The target is an EfeO-type cupredoxin-like domain-containing protein from Baekduia.

Target sequence: MIADAPQPVVAHAATATATATATATATTTAVGVGEREFAIAVYRPRVGVGTLRFSVRNLGEDDHDLVVRRAGRTVGTLDLVRPGATGVLRLTLRRPGRYQLVCTLADHEARGMHAILRVLARRRAGT

Starting nanobody, numbered sequentially along its chain: QVQLVETGGGLVQAGGSLRLSCAASGRIFRLLSIAWFRQAPGTEREFVALINNDGETKYADSVKGRFVISRDNDKNMAYLQMNSLKSEDTAIYYCGASRQNDPDVLLPPEEYDYWGQGTQVTVSS

The two are predicted to dock like this:
Amino acid sequence: MIADAPQPVVAHAATATATATATATATTTAVGVGEREFAIAVYRPRVGVGTLRFSVRNLGEDDHDLVVRRAGRTVGTLDLVRPGATGVLRLTLRRPGRYQLVCTLADHEARGMHAILRVLARRRAGT
Amino acid sequence: QVQLVETGGGLVQAGGSLRLSCAASGRIFRLLSIAWFRQAPGTEREFVALINNDGETKYADSVKGRFVISRDNDKNMAYLQMNSLKSEDTAIYYCGASRQNDPDVLLPPEEYDYWGQGTQVTVSS
């Protein structure tokens, strides 16, 4: 069974002795996000705690950004993504709970550009 | 893109103070978390202090109570006020920036998006 995209972001963080971290940074979970006037779609709305790679595609006609918040506090920010472009935001999320994804440009959030990502606690299997 | 330039390093007597500055270019500075790291010869780059985009801070235990990080978004500047300096504070100090804004997530140096060139701080006995 093959997971999602054949297009993983290969992060070659050399932590130990491995020349390329073929698997270590591969614990990154991909999350697709689509933006348009006036909605945000999160294509994987439930993920576990850990490192996420948001691929944010602007499907609209206006510029959009993306701010990720938890409990009203910003945890990550992606600057402008022009119409037709894709931006990438990598975040490590340690706390489970509801995270808000919003576009903060102009009045876009108020007009509907917000969505929820649910981050689940890591299950401690017998540890 | 963001370019970072550290200034303010130098030679200082133990017990003295220095203030480091990190000047940033680019329009996204206010969206970034800024951190100071330091590196002494023969050691790995060590976390010192962090201030996120909302002004929340974290400090390494070795500097708590002595160092203060701050930022001025209007000037695209971050600062590290270093008081009560000790010889063990001698190092090259680097300013780094990241889009990760959760201050409770301490990123390793290789996860930072931007780095300055460093500024030397030398504390004499």

All structures here are predicted, and the binding outcomes are computed from their interfaces rather than measured.

Round 1 changes the nanobody's Gln100 to Arg and Asp104 to Glu, both in CDR3, and predicted affinity decreases sharply. Gln100 originally rests against target Leu91 and hydrogen-bonds to the backbone of target Thr92, while Asp104 forms a salt bridge with target Arg95. The variant cannot be placed reliably, but an added positive charge may suit this arginine-rich surface poorly.

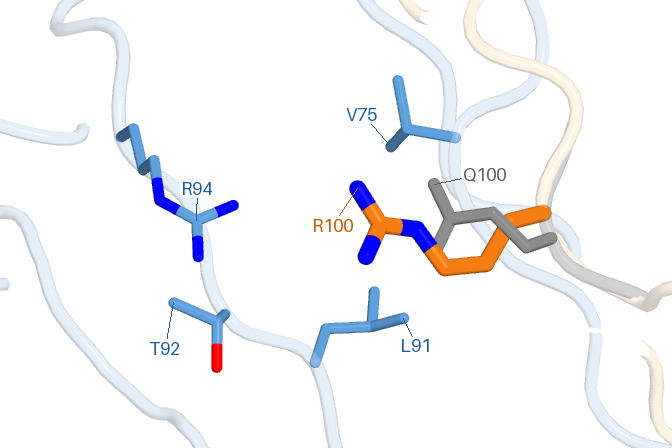
Gln100 to Arg near target Val75, Leu91, Thr92 and Arg94, with the old side chain gray, the new one orange and target residues blue. The close-ups each come from a single predicted structure, whose polar contacts are dashed; the text counts only contacts that most of the models share.

With Arg99 to Leu and Val105 to Tyr in CDR3, round 2 is predicted to bind far more weakly. Arg99 normally pairs backbone to backbone with target Thr77 and leans on target Leu89, and Val105 sits against target Thr92 and Arg94. No dependable model of the complex emerges, and neither replacement can be singled out.

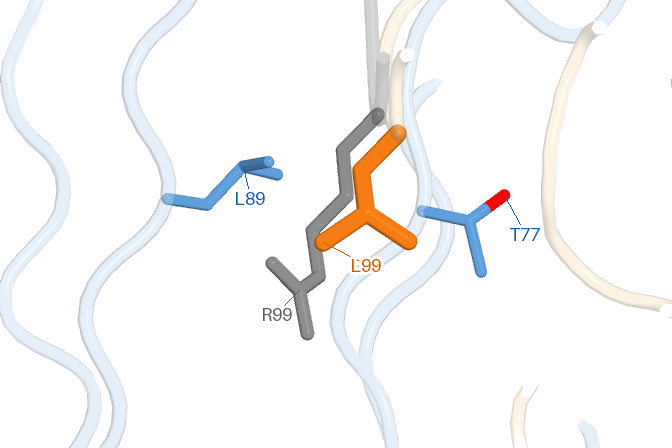
Arg99 to Leu beside target Thr77 and Leu89.

Round 3 combines Asp54 to Gly in CDR2 with Asn101 to Phe in CDR3, giving a large decrease in predicted affinity. Asp54 has no lasting contact, whereas Asn101 lies against target Thr74 and Val75 and bonds to the latter's backbone. A bulky ring might disturb that pairing, although the variant's placement is too uncertain to tell.

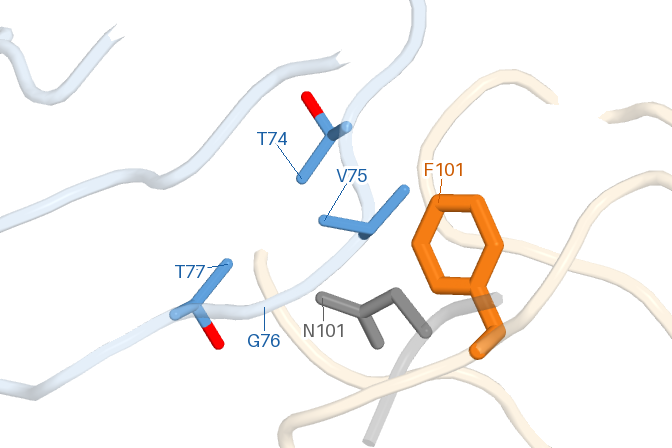
Asn101 to Phe beside target Thr74, Val75, Gly76 and Thr77.

In round 4, Glu111 to Trp in CDR3 decreases predicted affinity. The glutamate's salt bridge with target Arg90 gives way to tryptophan packing against target Thr51 and Arg90. Complementary charge appears to be worth more here than a large aromatic surface.

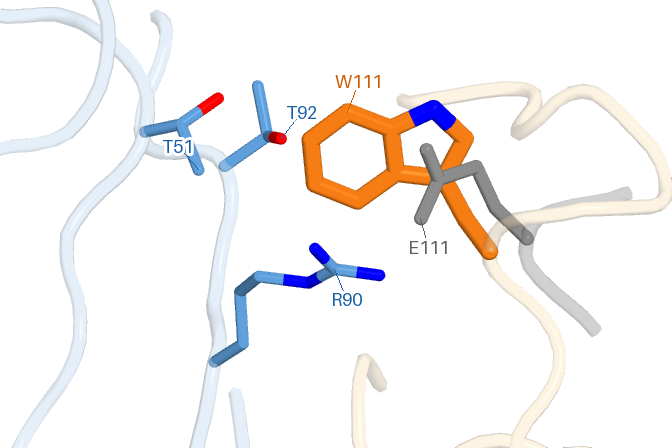
Glu111 to Trp with target Thr51, Arg90 and Thr92.

Round 5 makes Asp102 to Tyr and Glu111 to Thr, and predicted affinity decreases steeply. Asp102 had touched target Val75, and Glu111 had paired with target Arg90. Removing both acids plausibly weakens attraction to this basic face, but no trustworthy complex is available to show it.

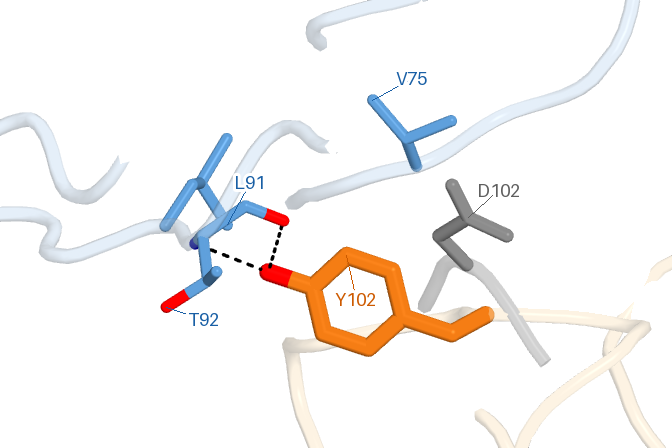
Asp102 to Tyr near target Val75, Leu91 and Thr92.

Round 6 introduces Glu56 to Asp in CDR2 and Asn101 to Ser, and the nanobody is predicted to bind more tightly. Asp56 retains the salt bridge with target Arg73. The smaller Ser101 keeps the backbone bond to target Val75 and adds a hydrogen bond to the backbone of target Thr74. As the nanobody shifts, its Arg27 gains a salt bridge with target Asp65 and its Arg99 bonds to the backbone of target Val88, while Asp104 and Val105 lose some contact. The replacements share the credit, and both are carried forward.

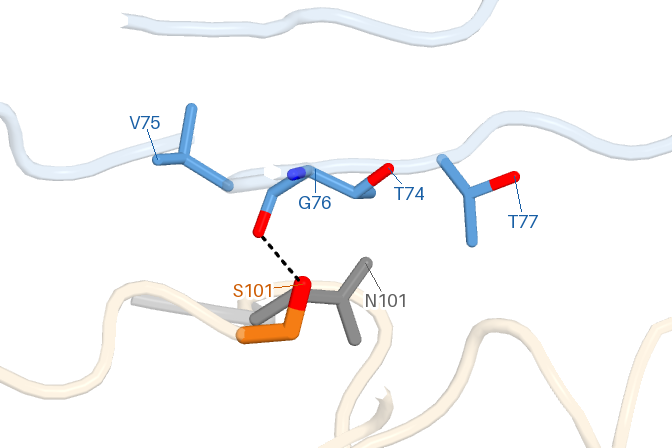
Asn101 to Ser with target Thr74, Val75, Gly76 and Thr77.

Round 7 changes Leu31 to Tyr in CDR1, and predicted affinity increases greatly. Where leucine meets only target Thr77, tyrosine also covers target Val67 and Thr74. Its broad ring probably buries more of the nonpolar surface these side chains offer. This becomes the best design so far.

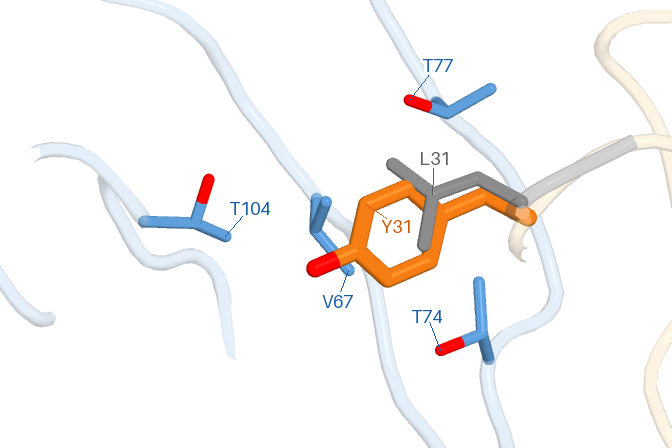
Leu31 to Tyr among target Val67, Thr74, Thr77 and Thr104.

After Ser101 to His and Asp104 to Glu in round 8, the nanobody is predicted to bind much more weakly. Histidine keeps the backbone bond to target Val75, spreads along target Thr74 to Thr77 and hydrogen-bonds to Thr77. However, the nanobody moves, and its Arg27 loses the salt bridges with target Asp65 and Asp79. Glu104 only grazes target Arg95, which aspartate had engaged. These lost charge pairs may outweigh the new contacts.

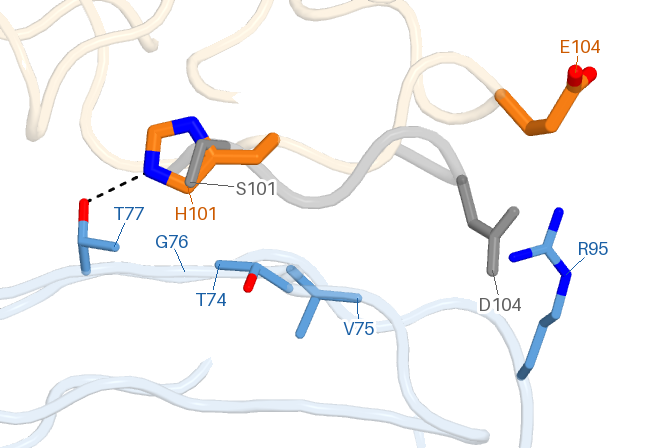
Ser101 to His and Asp104 to Glu with target Thr74 to Thr77 and Arg95, the old binder overlaid on the new pose.

Round 9 pairs Lys58 to Asn in CDR2 with Ser101 to His, leaving predicted affinity essentially unchanged. Neither residue at position 58 holds a steady contact. Histidine again lies along target Thr74 to Thr77, and the nanobody's Arg27 again loses its salt bridges, while its Tyr31 gains contact with target Asp65. The replacements are not kept.

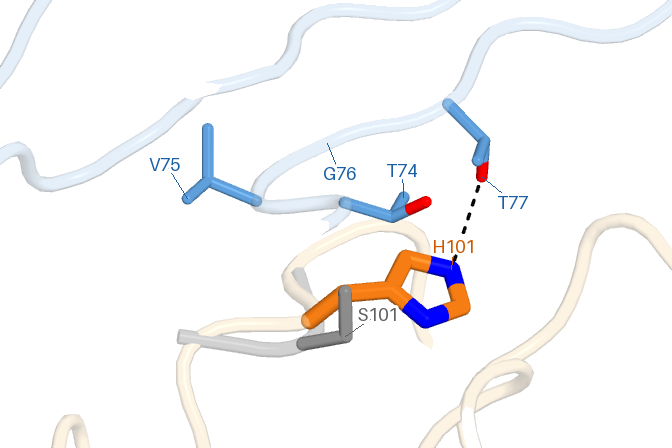
Ser101 to His beside target Thr74, Val75, Gly76 and Thr77.

Round 10 applies Arg27 to Asn in CDR1 and Asn53 to Asp in CDR2, with a large decrease in predicted affinity. In the best design so far, Arg27 bridges target Asp65 and Asp79, rests on target Leu80 and hydrogen-bonds to target Thr104, while Asn53 just brushes target Thr74. The variant has no reliable placement, but a short, neutral asparagine could not supply those salt bridges.

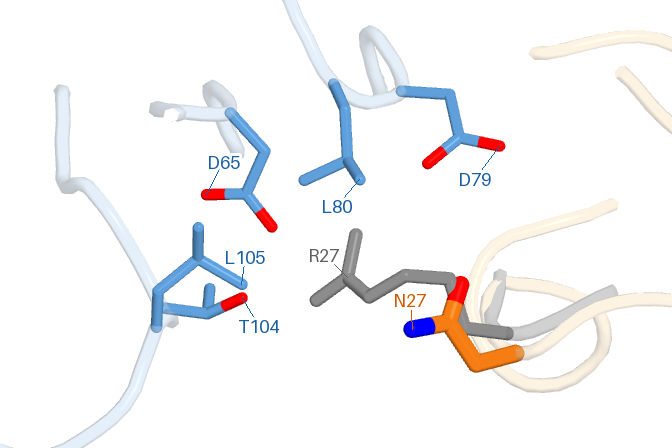
Arg27 to Asn near target Asp65, Asp79, Leu80 and Thr104, with the variant overlaid on the earlier pose.

In round 11, Ile28 to Tyr and Leu32 to Gly in CDR1 give a nanobody predicted to bind far more weakly. Ile28 had lain against target Asp79, with Leu32 at the fringe of target Thr77. Added bulk or a more flexible loop could be responsible, but the modelled complex is too uncertain to decide.

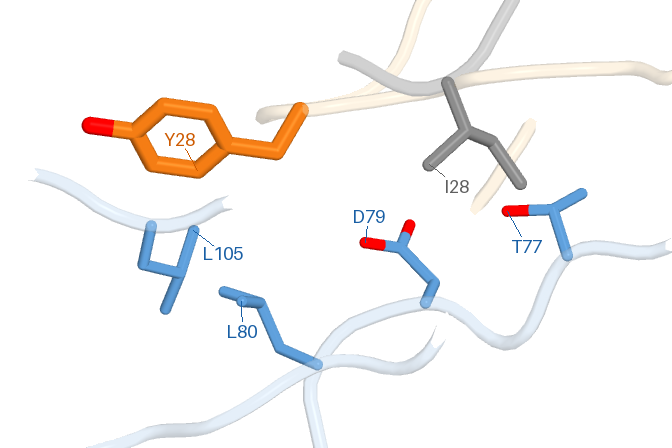
Ile28 to Tyr near target Thr77, Asp79, Leu80 and Leu105, with the variant overlaid on the earlier pose.

Round 12 makes Ser101 to His alone, and predicted affinity decreases. The extra contacts along target Thr74 to Thr77 again come with a shift that separates the nanobody's Arg27 from target Asp65 and Asp79, suggesting that local gains carry a cost elsewhere. The contacts do not explain why adding Lys58 to Asn offsets this in round 9.

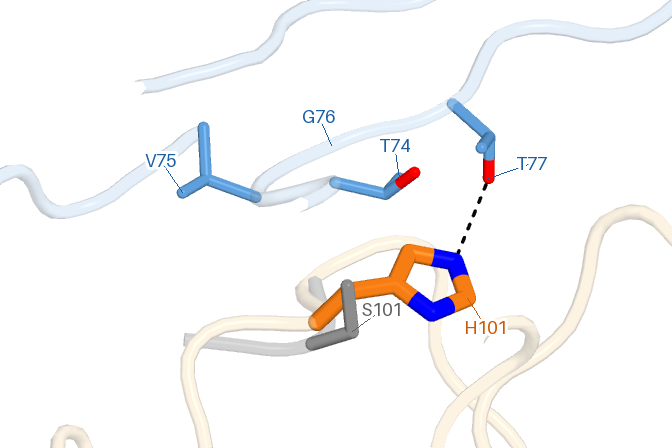
Ser101 to His with target Thr74, Val75, Gly76 and Thr77.

With Asn52 to Glu in CDR2 and Asp104 to Glu in round 13, predicted affinity increases. Position 52, previously without a steady contact, now lightly touches target Arg73, and Glu104 preserves the salt bridge with target Arg95. The nanobody's Asn53 gains a hydrogen bond to the backbone of target Thr74 and its Ser101 gains one to target Arg73, while its Asp56 loses that arginine. Extra negative charge near Arg73 may help, although neither replacement is isolated. Both enter the best design so far.

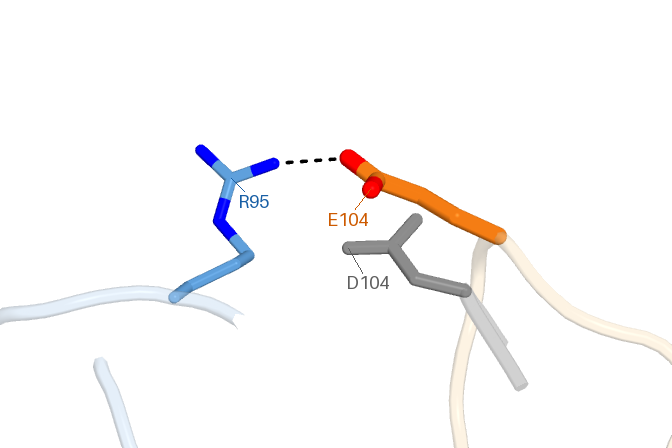
Asp104 to Glu beside target Arg95, with the old binder overlaid on the new pose.

Round 14 changes Ser101 to Phe and Asp102 to Phe, and predicted affinity decreases sharply. Phenylalanine can reproduce neither the serine's hydrogen bond to target Arg73 nor the salt bridge that Asp102 now makes with target Arg94. Those losses are a plausible cause, though the variant cannot be positioned with confidence.

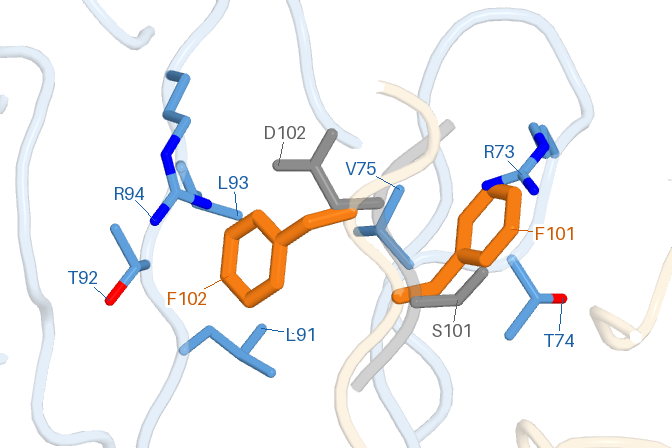
Ser101 to Phe and Asp102 to Phe near target Arg73, Val75, Leu91 and Arg94, with the variant overlaid on the earlier pose.

Arg99 to Val, in round 15, is predicted to bind more weakly. Valine maintains the backbone pairing with target Thr77 and the packing against target Thr77 and Leu89. It loses the hydrogen bond to the backbone of target Val88, which presumably needs arginine's long reach and polar tip.

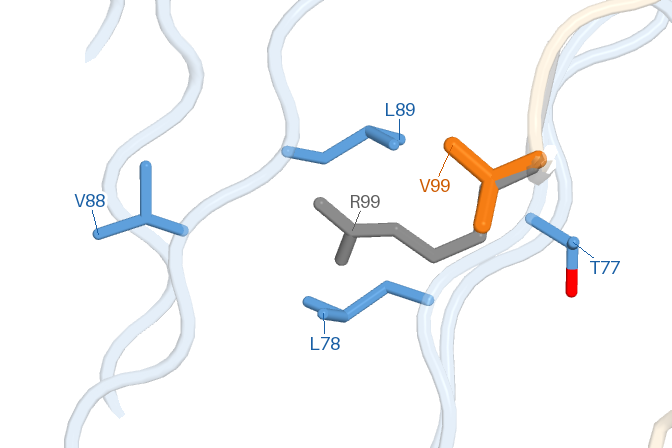
Arg99 to Val with target Thr77, Leu78, Val88 and Leu89.

Round 16 combines Arg27 to Tyr with Asp54 to Asn, and predicted affinity decreases greatly. Tyrosine hydrogen-bonds to target Asp65 and lies against target Leu80 and Leu105, but forms no salt bridges. At position 54, what is by now a salt bridge with target Arg73 becomes a hydrogen bond. Although the nanobody's Asp56 regains that arginine, neutral contacts seem to be poor substitutes for the lost charges.

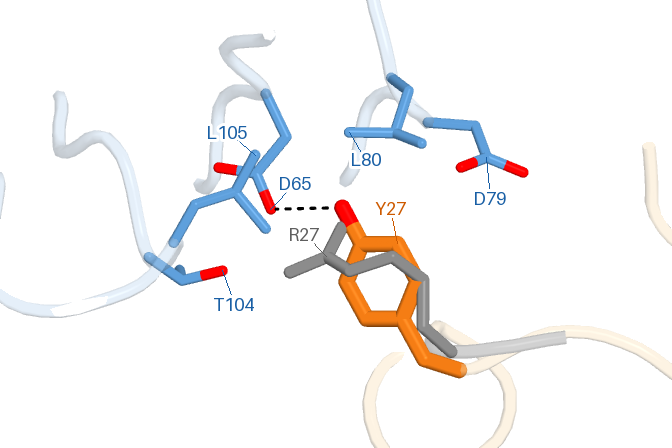
Arg27 to Tyr with target Asp65, Asp79, Leu80, Thr104 and Leu105.

In round 17, Arg27 to Ser with Asp54 to Ser is predicted to bind much more weakly. Ser27 scarcely reaches target Asp79, and Ser54 offers target Arg73 only a hydrogen bond. The nanobody shifts, with its Ser101 and Pro103 losing that arginine as its Asp56 regains it. Lost charge pairing is again a likely cause, though the share of each position is unknown.

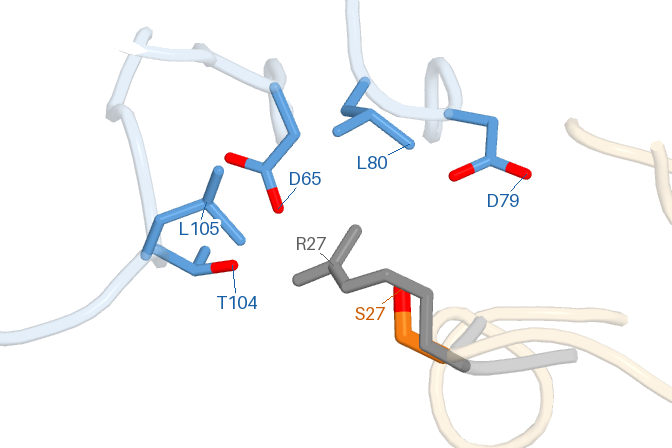
Arg27 to Ser with target Asp65, Asp79, Leu80, Thr104 and Leu105.

The best design overall comes from round 13 and carries Leu31 to Tyr, Asn52 to Glu, Glu56 to Asp, Asn101 to Ser and Asp104 to Glu. Its interface is modelled with confidence, and it is predicted to bind far more tightly than the starting nanobody.

Final sequence: QVQLVETGGGLVQAGGSLRLSCAASGRIFRYLSIAWFRQAPGTEREFVALIENDGDTKYADSVKGRFVISRDNDKNMAYLQMNSLKSEDTAIYYCGASRQSDPEVLLPPEEYDYWGQGTQVTVSS

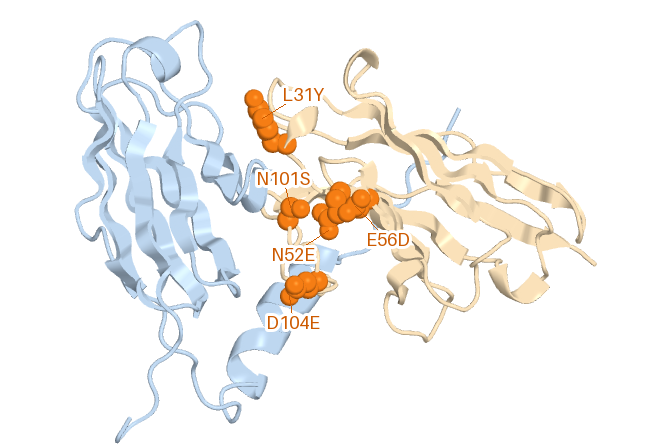
The final complex, with the target pale blue, the binder pale orange and side chains that differ from the start shown as orange spheres.

Against this target, the predictions favor a CDR3 whose backbone pairs with the strand carrying target Val75 and Thr77, flanked by complementary charges. The nanobody's Arg27 serves target Asp65 and Asp79, while acids at positions 54, 102, 104 and 111 meet target Arg73, Arg94, Arg95 and Arg90, respectively. Tyrosine at position 31, covering target Val67, Thr74 and Thr77, gives the clearest gain from a single replacement. The predictions also favor the long arginine at position 99 and a small polar residue at position 101. They disfavor rings at position 101, shortening Arg99, and trading salt bridges for neutral or aromatic contacts, although much of this evidence comes from paired replacements.